Changing an antibody against a helix-turn-helix protein, one residue at a time

Our target is a helix-turn-helix protein from Hyphomicrobiales, or possibly one domain of it: MDIQQRVGQNIKSARTAAGLSQWQLVARIEALAEDTGVDQSYLSGLEAGRRNPTLQTLWLVAQALGVPLTQITDDGAIQAPG

We start from this antibody Fv, with VH and VL each numbered sequentially: VH: QVQLQESGPGLVAPSQSLSITCTVSGFSLTRYYMNWVRQPPGKGLEWLGMIIRKGDTDYNSALKSRLSISKDNSKSQVFLKMNSLHTDDTARYYCARIDGLVMAYWGQGTTLTVSS VL: DIVLTQSPASLSASVGETVTITCRASGNVYGHLAWYQQKQGKSPQLLVYSASKLYDGVPSRFSGSGSGTQYSLKINSLQPEDFGSYYCQHYHDPPFTFGGGTKLEIK

Predicted complex (target, then binder):
């Protein structure tokens, strides 16, 4: 599973745990900033792992979901050297 | 201040097409979604559809084949077109600005009568 | 499509009474439910969003509640200006359907 698929699954999991439709999440993102580039079609592709989002886009998604950015970027594999 | 005003033909014959214009001021159509809602005389509200910032649309399932929503951001206008009119399409038609998927700002509405 | 069933369809009440209007959804709308008031001859006005949040300027005698498929609008101590029609609307996924309405009349 590549990183786009893992991030997409993490976003979908966080969104569904929050009880939000994709439309609801998009509305929250749009309330945080103008010109986000995120509409429902984009978010659908993002959750399916078909998009390579910017760091800024992921940060807005995390804010709209009320979760830390690390939750949606978690790849589960890489540990920082001690 | 936010203002919305609908304008349309008032009276149209069955089988013809409707075009209603919503003219807005006090905000940019590039930053808000817009809804169309209608209300037949003495009846409830019916959601017709919306247009998002980038111009994509979503429509009432039963009316989708006959509806078209578009906009001109530079003129601050949103358009509702409906083809193949029936007398059942007689209603007051409203446009509304969507904030967070709810409609806090509504136009006064314009009445369409479909009659032979 | 989600169908919203309001009850009652009409209601008569006196100034000072407390009334409750219900809205049942045919599927979970996750609290993404709004209430609108429409006075005769006027455009609808937003009262409540997110099931229970009052829109700015709405008197505190209005309150919304509910979750899942069951939602309510309560109006405490009715005032003369509260008579009119009330509509629920969900906005979870399009189409964003309305309930059939409740007409609140003076007794």
């Amino acid at each position: 599973m590549d990183i786009q698929q893992r991030v997409g699954q993490n976003i979908k999991s966080a969104r569904t745990a929050a009880g939000l439709s994709q439309w609801q999440l998009v509305a929250r993102i749009e309330a945080l900033a103008e010109d986000t580039g995120v509409d429902q079609s984009y978010l659908s592709g993002l959750e399916a792992g078909r998009r390579n989002p910017t760091l800024q886009t992921l940060w807005l998604v995390a804010q709209a979901l009320g979760v830390p950015l690390t939750q949606i970027t978690d790849d589960g594999a890489i540990q920082a050297p001690g | 201040q936010v203002q919305l005003q609908e304008s349309g033909p008032g009276l149209v014959a069955p089988s013809q097409s409707l075009s209603i214009t919503c003219t807005v001021s006090g905000f940019s159509l590039t930053r808000y979604y817009m809804n169309w809602v209608r209300q037949p005389p003495g009846k409830g509200l019916e959601w017709l559809g919306m247009i998002i910032r980038k111009g994509d649309t979503d429509y009432n399932s039963a009316l989708k084949s006959r509806l078209s929503i578009s906009k001109d951001n530079s003129k601050s206008q949103v358009f509702l077109k409906m083809n193949s009119l029936h007398t059942d399409d007689t209603a007051r038609y409203y446009c509304a600005r969507i904030d967070g998927l709810v409609m806090a700002y509504w136009g006064q509405g314009t009445t369409l009568t479909v009659s032979s | 499509d989600i169908v919203l069933t309001q009850s009652p369809a009409s209601l008569s009440a006196s100034v000072g009474e407390t009334v409750t209007i219900t809205c049942r959804a045919s599927g979970n709308v996750y609290g993404h439910l709004a209430w609108y008031q429409q006075k005769q001859g006027k455009s609808p006005q937003l009262l409540v969003y997110s099931a229970s949040k009052l829109y700015d300027g709405v008197p505190s005698r209005f309150s919304g509640s509910g979750s899942g498929t069951q939602y309510s609008l309560k109006i405490n101590s009715l005032q003369p200006e509260d008579f009119g029609s009330y509509y629920c609307q969900h906005y979870h996924d399009p189409p964003f359907t309305f309930g059939g309405g409740t007409k609140l009349e003076i007794k």

Every structure and outcome here comes from computational prediction, and none has been measured.

We begin with VL Y91S, in CDR-L3, and the resulting binder is predicted to bind more tightly than the starting design. The tyrosine hydrogen bonds to the target's Q24, a helix residue, only through its backbone. Serine keeps that bond and adds one from its side chain, while VL H32 gives up its own bond to Q24. A small polar group may simply be a better partner for the glutamine's amide. This candidate becomes the incumbent, the design we build on.

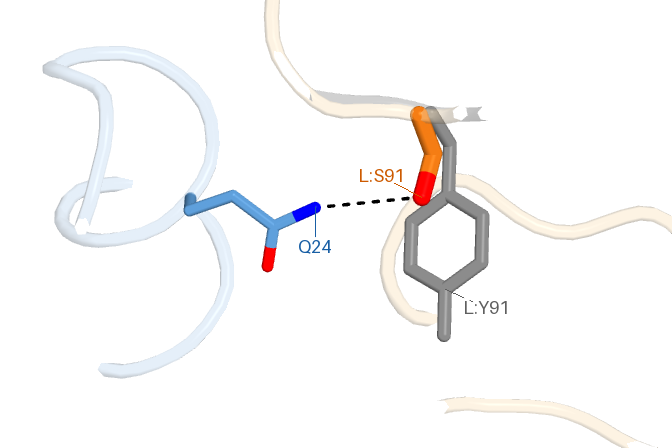
VL Y91S beside the target's Q24, with the old side chain in gray, the new one in orange and the target in blue. These views use one predicted model apiece and draw its polar contacts as dashes; some don't hold up in repeat predictions, and the text doesn't count them.

The predicted effect of VH R53L, in CDR-H2, is that binding gets much weaker. Arginine lies against the target's E30 and forms a salt bridge with it. Leucine hardly reaches the glutamate and has no charge to offer, which probably explains the drop. We keep the arginine.

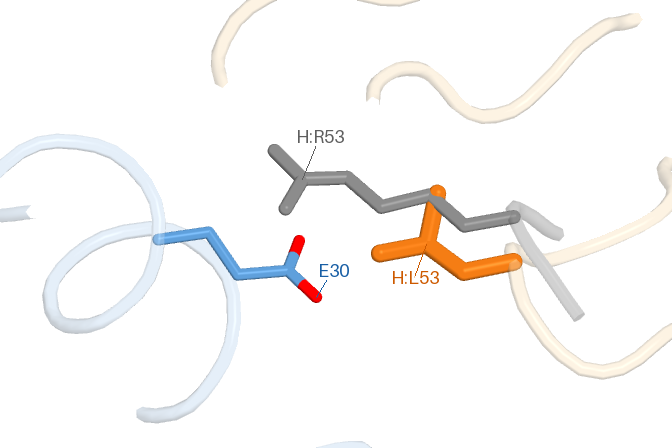
VH R53L with the target's E30.

With VH L101Y, the binder is expected to bind far less tightly than the incumbent. This CDR-H3 leucine nestles against W23, Q24 and A27 on the target's helix. With tyrosine, the prediction settles on no reliable arrangement, so we have no new contacts to read. Perhaps the ring is too bulky for the space. Leucine stays.

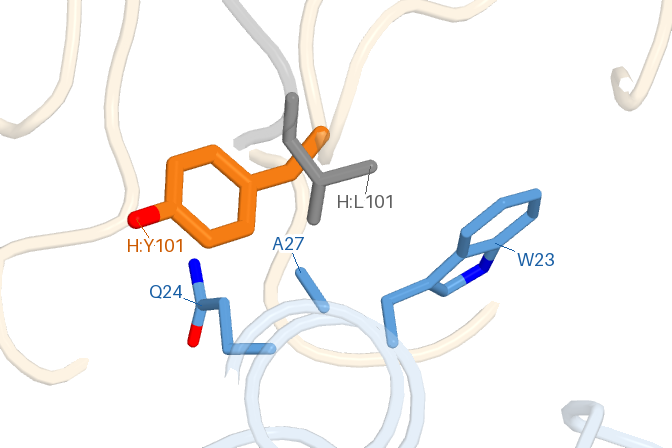
VH L101Y with the target's W23, Q24 and A27.

Now we evaluate VH Y33I, in CDR-H1, and get a much looser predicted binder. Tyrosine does two jobs here, resting against the target's W23 and E30 and hydrogen bonding to E30. Isoleucine has neither the ring nor the hydroxyl, and holds no consistent contact. VH R31 also loses its packing against the target's E34. VH D56 is no longer near the like-charged D39 of the target, but any relief is apparently too small to compensate. We set this candidate aside.

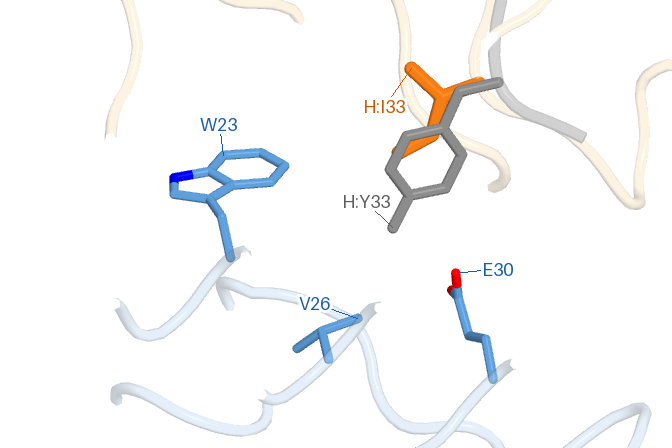
VH Y33I with the target's W23, V26 and E30.

The computed effect of VL H92L, in CDR-L3, is a large weakening of binding. Histidine sits against L20 and S21 in a target loop, and its backbone hydrogen bonds to S21. Leucine could in principle make the same backbone bond, yet this candidate has no dependable placement on the target. That suggests the side chain matters too, and the incumbent stands.

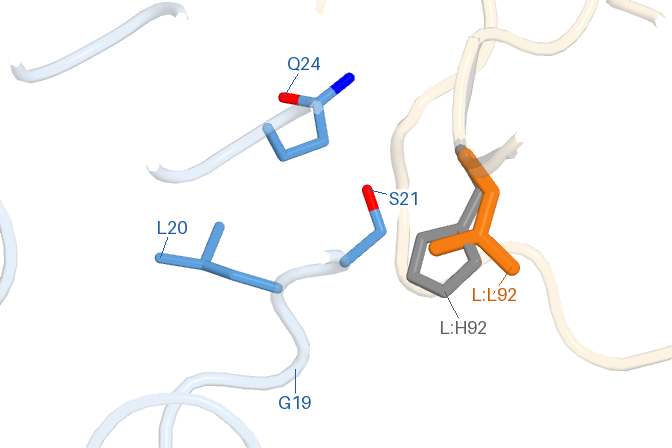
VL H92L laid onto the incumbent's pose, with the target's G19, L20, S21 and Q24.

With VH K54H, back in CDR-H2, we expect binding to be much less tight. Lysine makes a salt bridge to the target's D39. Histidine still touches that aspartate, but it is shorter and mostly uncharged at neutral pH, and the bridge is gone. Contact alone seems a poor substitute for charge, so we keep lysine.

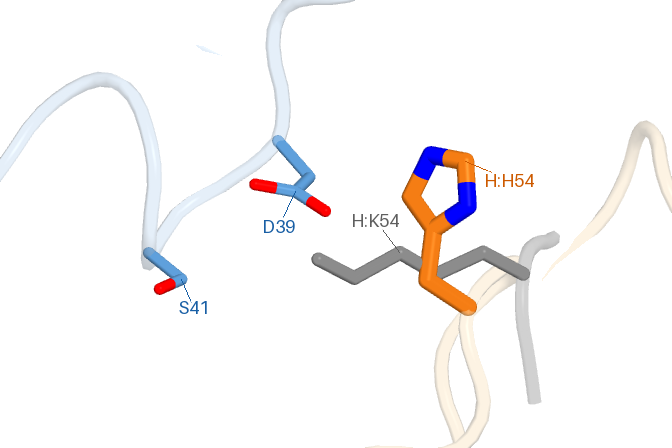
VH K54H with the target's D39 and S41.

Next under evaluation is VH L101M, and it gives a far looser predicted binder than the incumbent. Methionine looks like a mild substitution, hydrophobic and similar in size. But where leucine fits against the target's W23, Q24 and A27, methionine yields no trustworthy model of the complex. Since tyrosine fares poorly too, I would infer that the site wants leucine's particular branched shape, and we retain it.

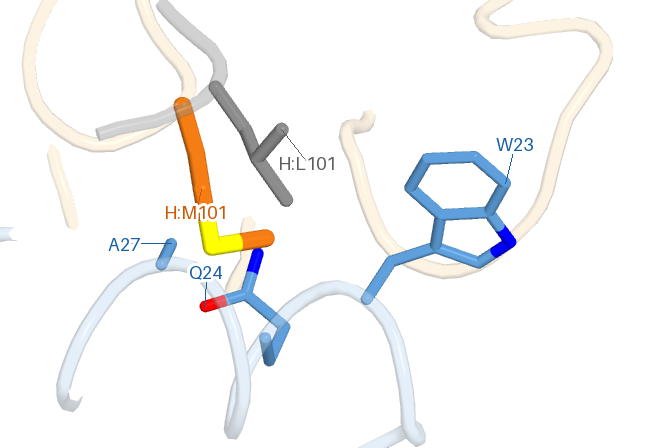
VH L101M laid onto the incumbent's pose, with the target's W23, Q24 and A27.

The predicted effect of VL S91N is that binding gets stronger. Like serine, asparagine hydrogen bonds to the target's Q24 through both backbone and side chain, so the contacts alone don't explain the gain. An amide can donate and accept hydrogen bonds, and its longer reach may meet the glutamine at a better angle. This is our new incumbent.

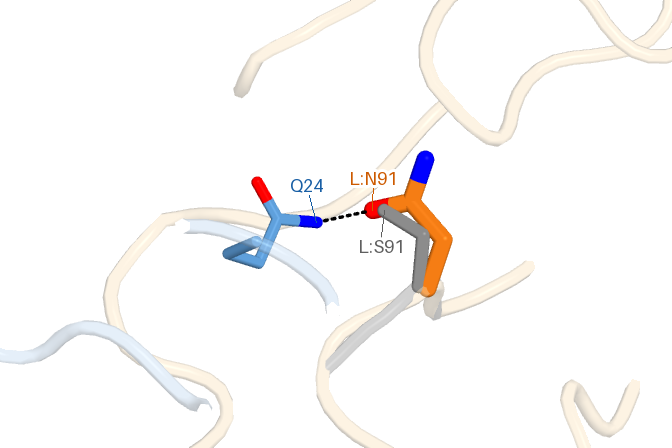
VL S91N with the target's Q24.

With VL Y30H, in CDR-L1, the binder is expected to bind about as tightly as the incumbent. Tyrosine lies against G19 in the target's loop, and histidine does the same. Glycine has no side chain, so it exposes a stretch of backbone that either flat ring can plausibly cover. With no clear gain, we stay with tyrosine.

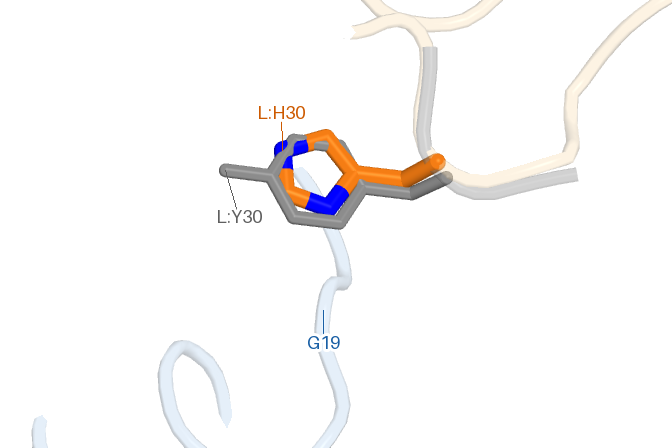
VL Y30H with the target's G19.

At the same position we evaluate VL Y30Q, and the result is predicted to be a much looser binder. Glutamine still lies against the target's G19, and VL H32 even gains a hydrogen bond to that glycine's backbone. However, VL H92 loses its packing on the target's L20. A flexible chain may support the neighbouring contacts less well than a ring does. Notice that a new hydrogen bond does not guarantee a better design. We pass on this one.

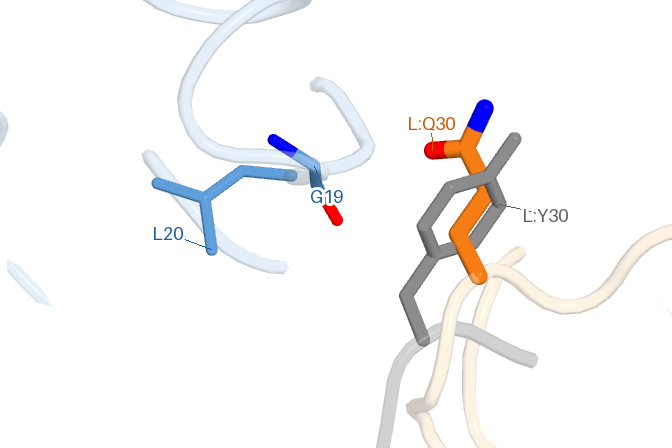
VL Y30Q with the target's G19 and L20.

The modelled effect of VH R31Y, in CDR-H1, is that binding gets neither stronger nor weaker to any clear degree. In the incumbent, arginine only grazes E34 and D35 in a target loop, and tyrosine just brushes E34. Although the starting design shows a salt bridge from this arginine to E34, the charge appears to contribute little now. The incumbent is unchanged.

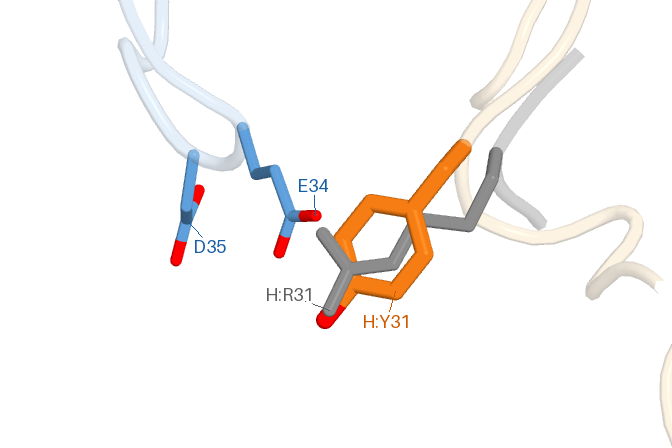
VH R31Y with the target's E34 and D35.

With VH L101T, the binder is expected to bind much less tightly. Of leucine's three partners on the target, the smaller, more polar threonine keeps W23 and loses Q24 and A27. The antibody also shifts its position, so that VL F96 comes against W23 while VH I52 leaves it. Threonine seems too short to fill the site. With a larger, a similar-sized and a smaller residue all predicted to do much worse, leucine remains.

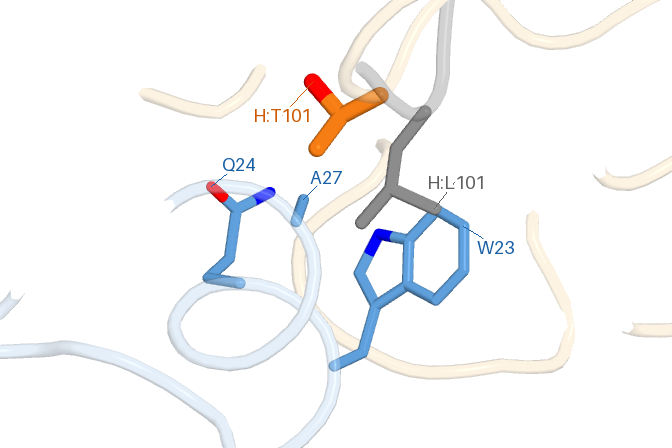
VH L101T with the target's W23, Q24 and A27.

We turn to VL Y30G, which makes a looser predicted binder than the incumbent. Without a side chain, the position scarcely meets the target's G19, and VL H92 again comes off the target's L20. That fits the idea that a ring here supports its neighbours, though the contacts don't tell us why glycine costs less than glutamine. Tyrosine stays.

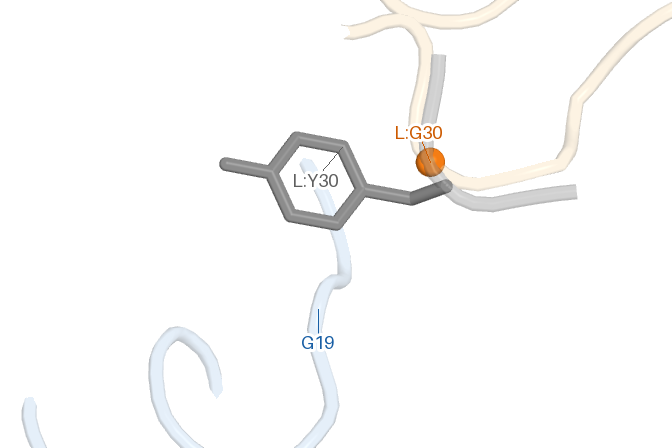
VL Y30G with the target's G19.

The predicted effect of VH M50G, in CDR-H2, is much weaker binding. Methionine is one of several side chains gathered around the target's W23. With glycine, there is no convincing arrangement of the complex to inspect. Presumably, removing the side chain leaves a hole beside that large hydrophobic ring. We keep methionine.

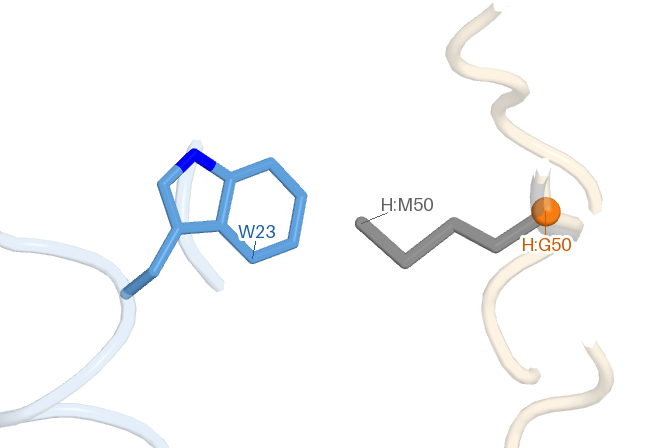
VH M50G laid onto the incumbent's pose, with the target's W23.

With VL D93G, in CDR-L3, we expect the binder to bind less tightly. Aspartate and glycine both make only glancing contact with the target's S21 and W23, so the contacts offer no explanation. One possibility is that glycine loosens the loop that presents VL N91, H92 and P94 to the target. We hold on to aspartate.

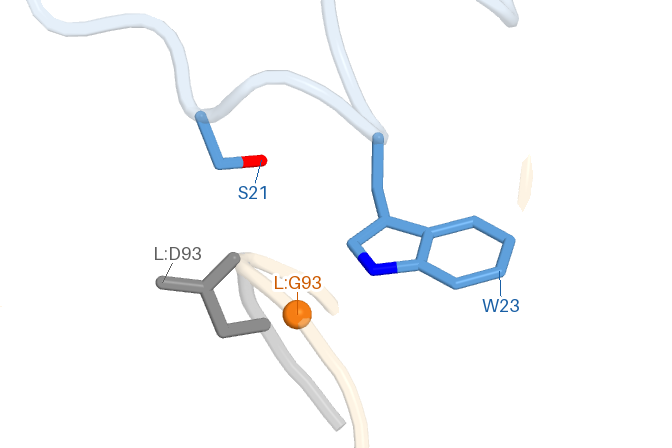
VL D93G with the target's S21 and W23.

Here the mutation is VH R31H, and the resulting binder is predicted to be about as tight as the incumbent. Histidine skims the target's E34 and D35, just as arginine does. Together with the tyrosine result, this suggests a tolerant position at the rim of the interface. We have no reason to switch.

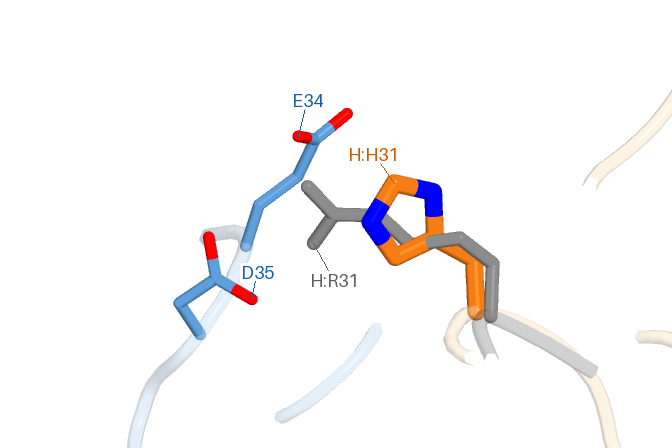
VH R31H with the target's E34 and D35.

The computed effect of VL H92L, this time with asparagine at VL 91, is that binding gets much weaker. Now we can see contacts. Leucine keeps the backbone hydrogen bond and the packing on the target's S21, but loses histidine's contact with the target's L20. VL H32 also leaves L20 and gains a hydrogen bond to the target's G19 backbone. Histidine's flat ring seems to suit this loop better in both backgrounds, so the incumbent stands.

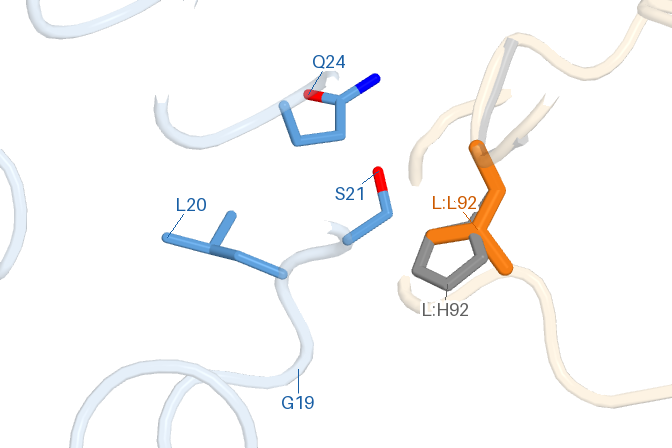
VL H92L with the target's G19, L20, S21 and Q24.

Our best design, then, differs from the start only by VL Y91N, reached by way of serine. It is predicted to bind far more tightly than the starting antibody, and its interface is modelled with confidence.

Here is its sequence: VH: QVQLQESGPGLVAPSQSLSITCTVSGFSLTRYYMNWVRQPPGKGLEWLGMIIRKGDTDYNSALKSRLSISKDNSKSQVFLKMNSLHTDDTARYYCARIDGLVMAYWGQGTTLTVSS VL: DIVLTQSPASLSASVGETVTITCRASGNVYGHLAWYQQKQGKSPQLLVYSASKLYDGVPSRFSGSGSGTQYSLKINSLQPEDFGSYYCQHNHDPPFTFGGGTKLEIK

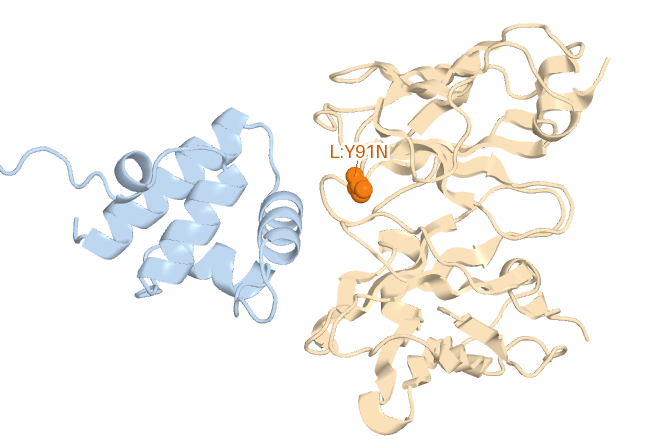
The whole final complex, with the target in pale blue, the binder in pale orange and the changed side chain as orange spheres.

So what does this target want from a binder? The predictions favor a close hydrophobic fit around its W23, with leucine at VH 101, methionine at VH 50 and tyrosine at VH 33. VH I52 and VL P94 also touch W23, though neither is tested here. For the target's Q24, they favor a small polar side chain at VL 91, with asparagine ahead of serine and both ahead of tyrosine.

The target's acidic residues appear to want specific partners: VH R53 and the hydroxyl of VH Y33 for E30, and VH K54 for D39. Along the target's loop from G19 to S21, the predictions favor flat rings, with tyrosine or histidine at VL 30 and histidine at VL 92. VH 31 accepts all three residues tried.

They argue against giving up either CDR-H2 salt bridge, reshaping VH L101, replacing the contacting rings with non-aromatic side chains, or putting glycine at VH 50, VL 30 or even the lightly contacting VL 93.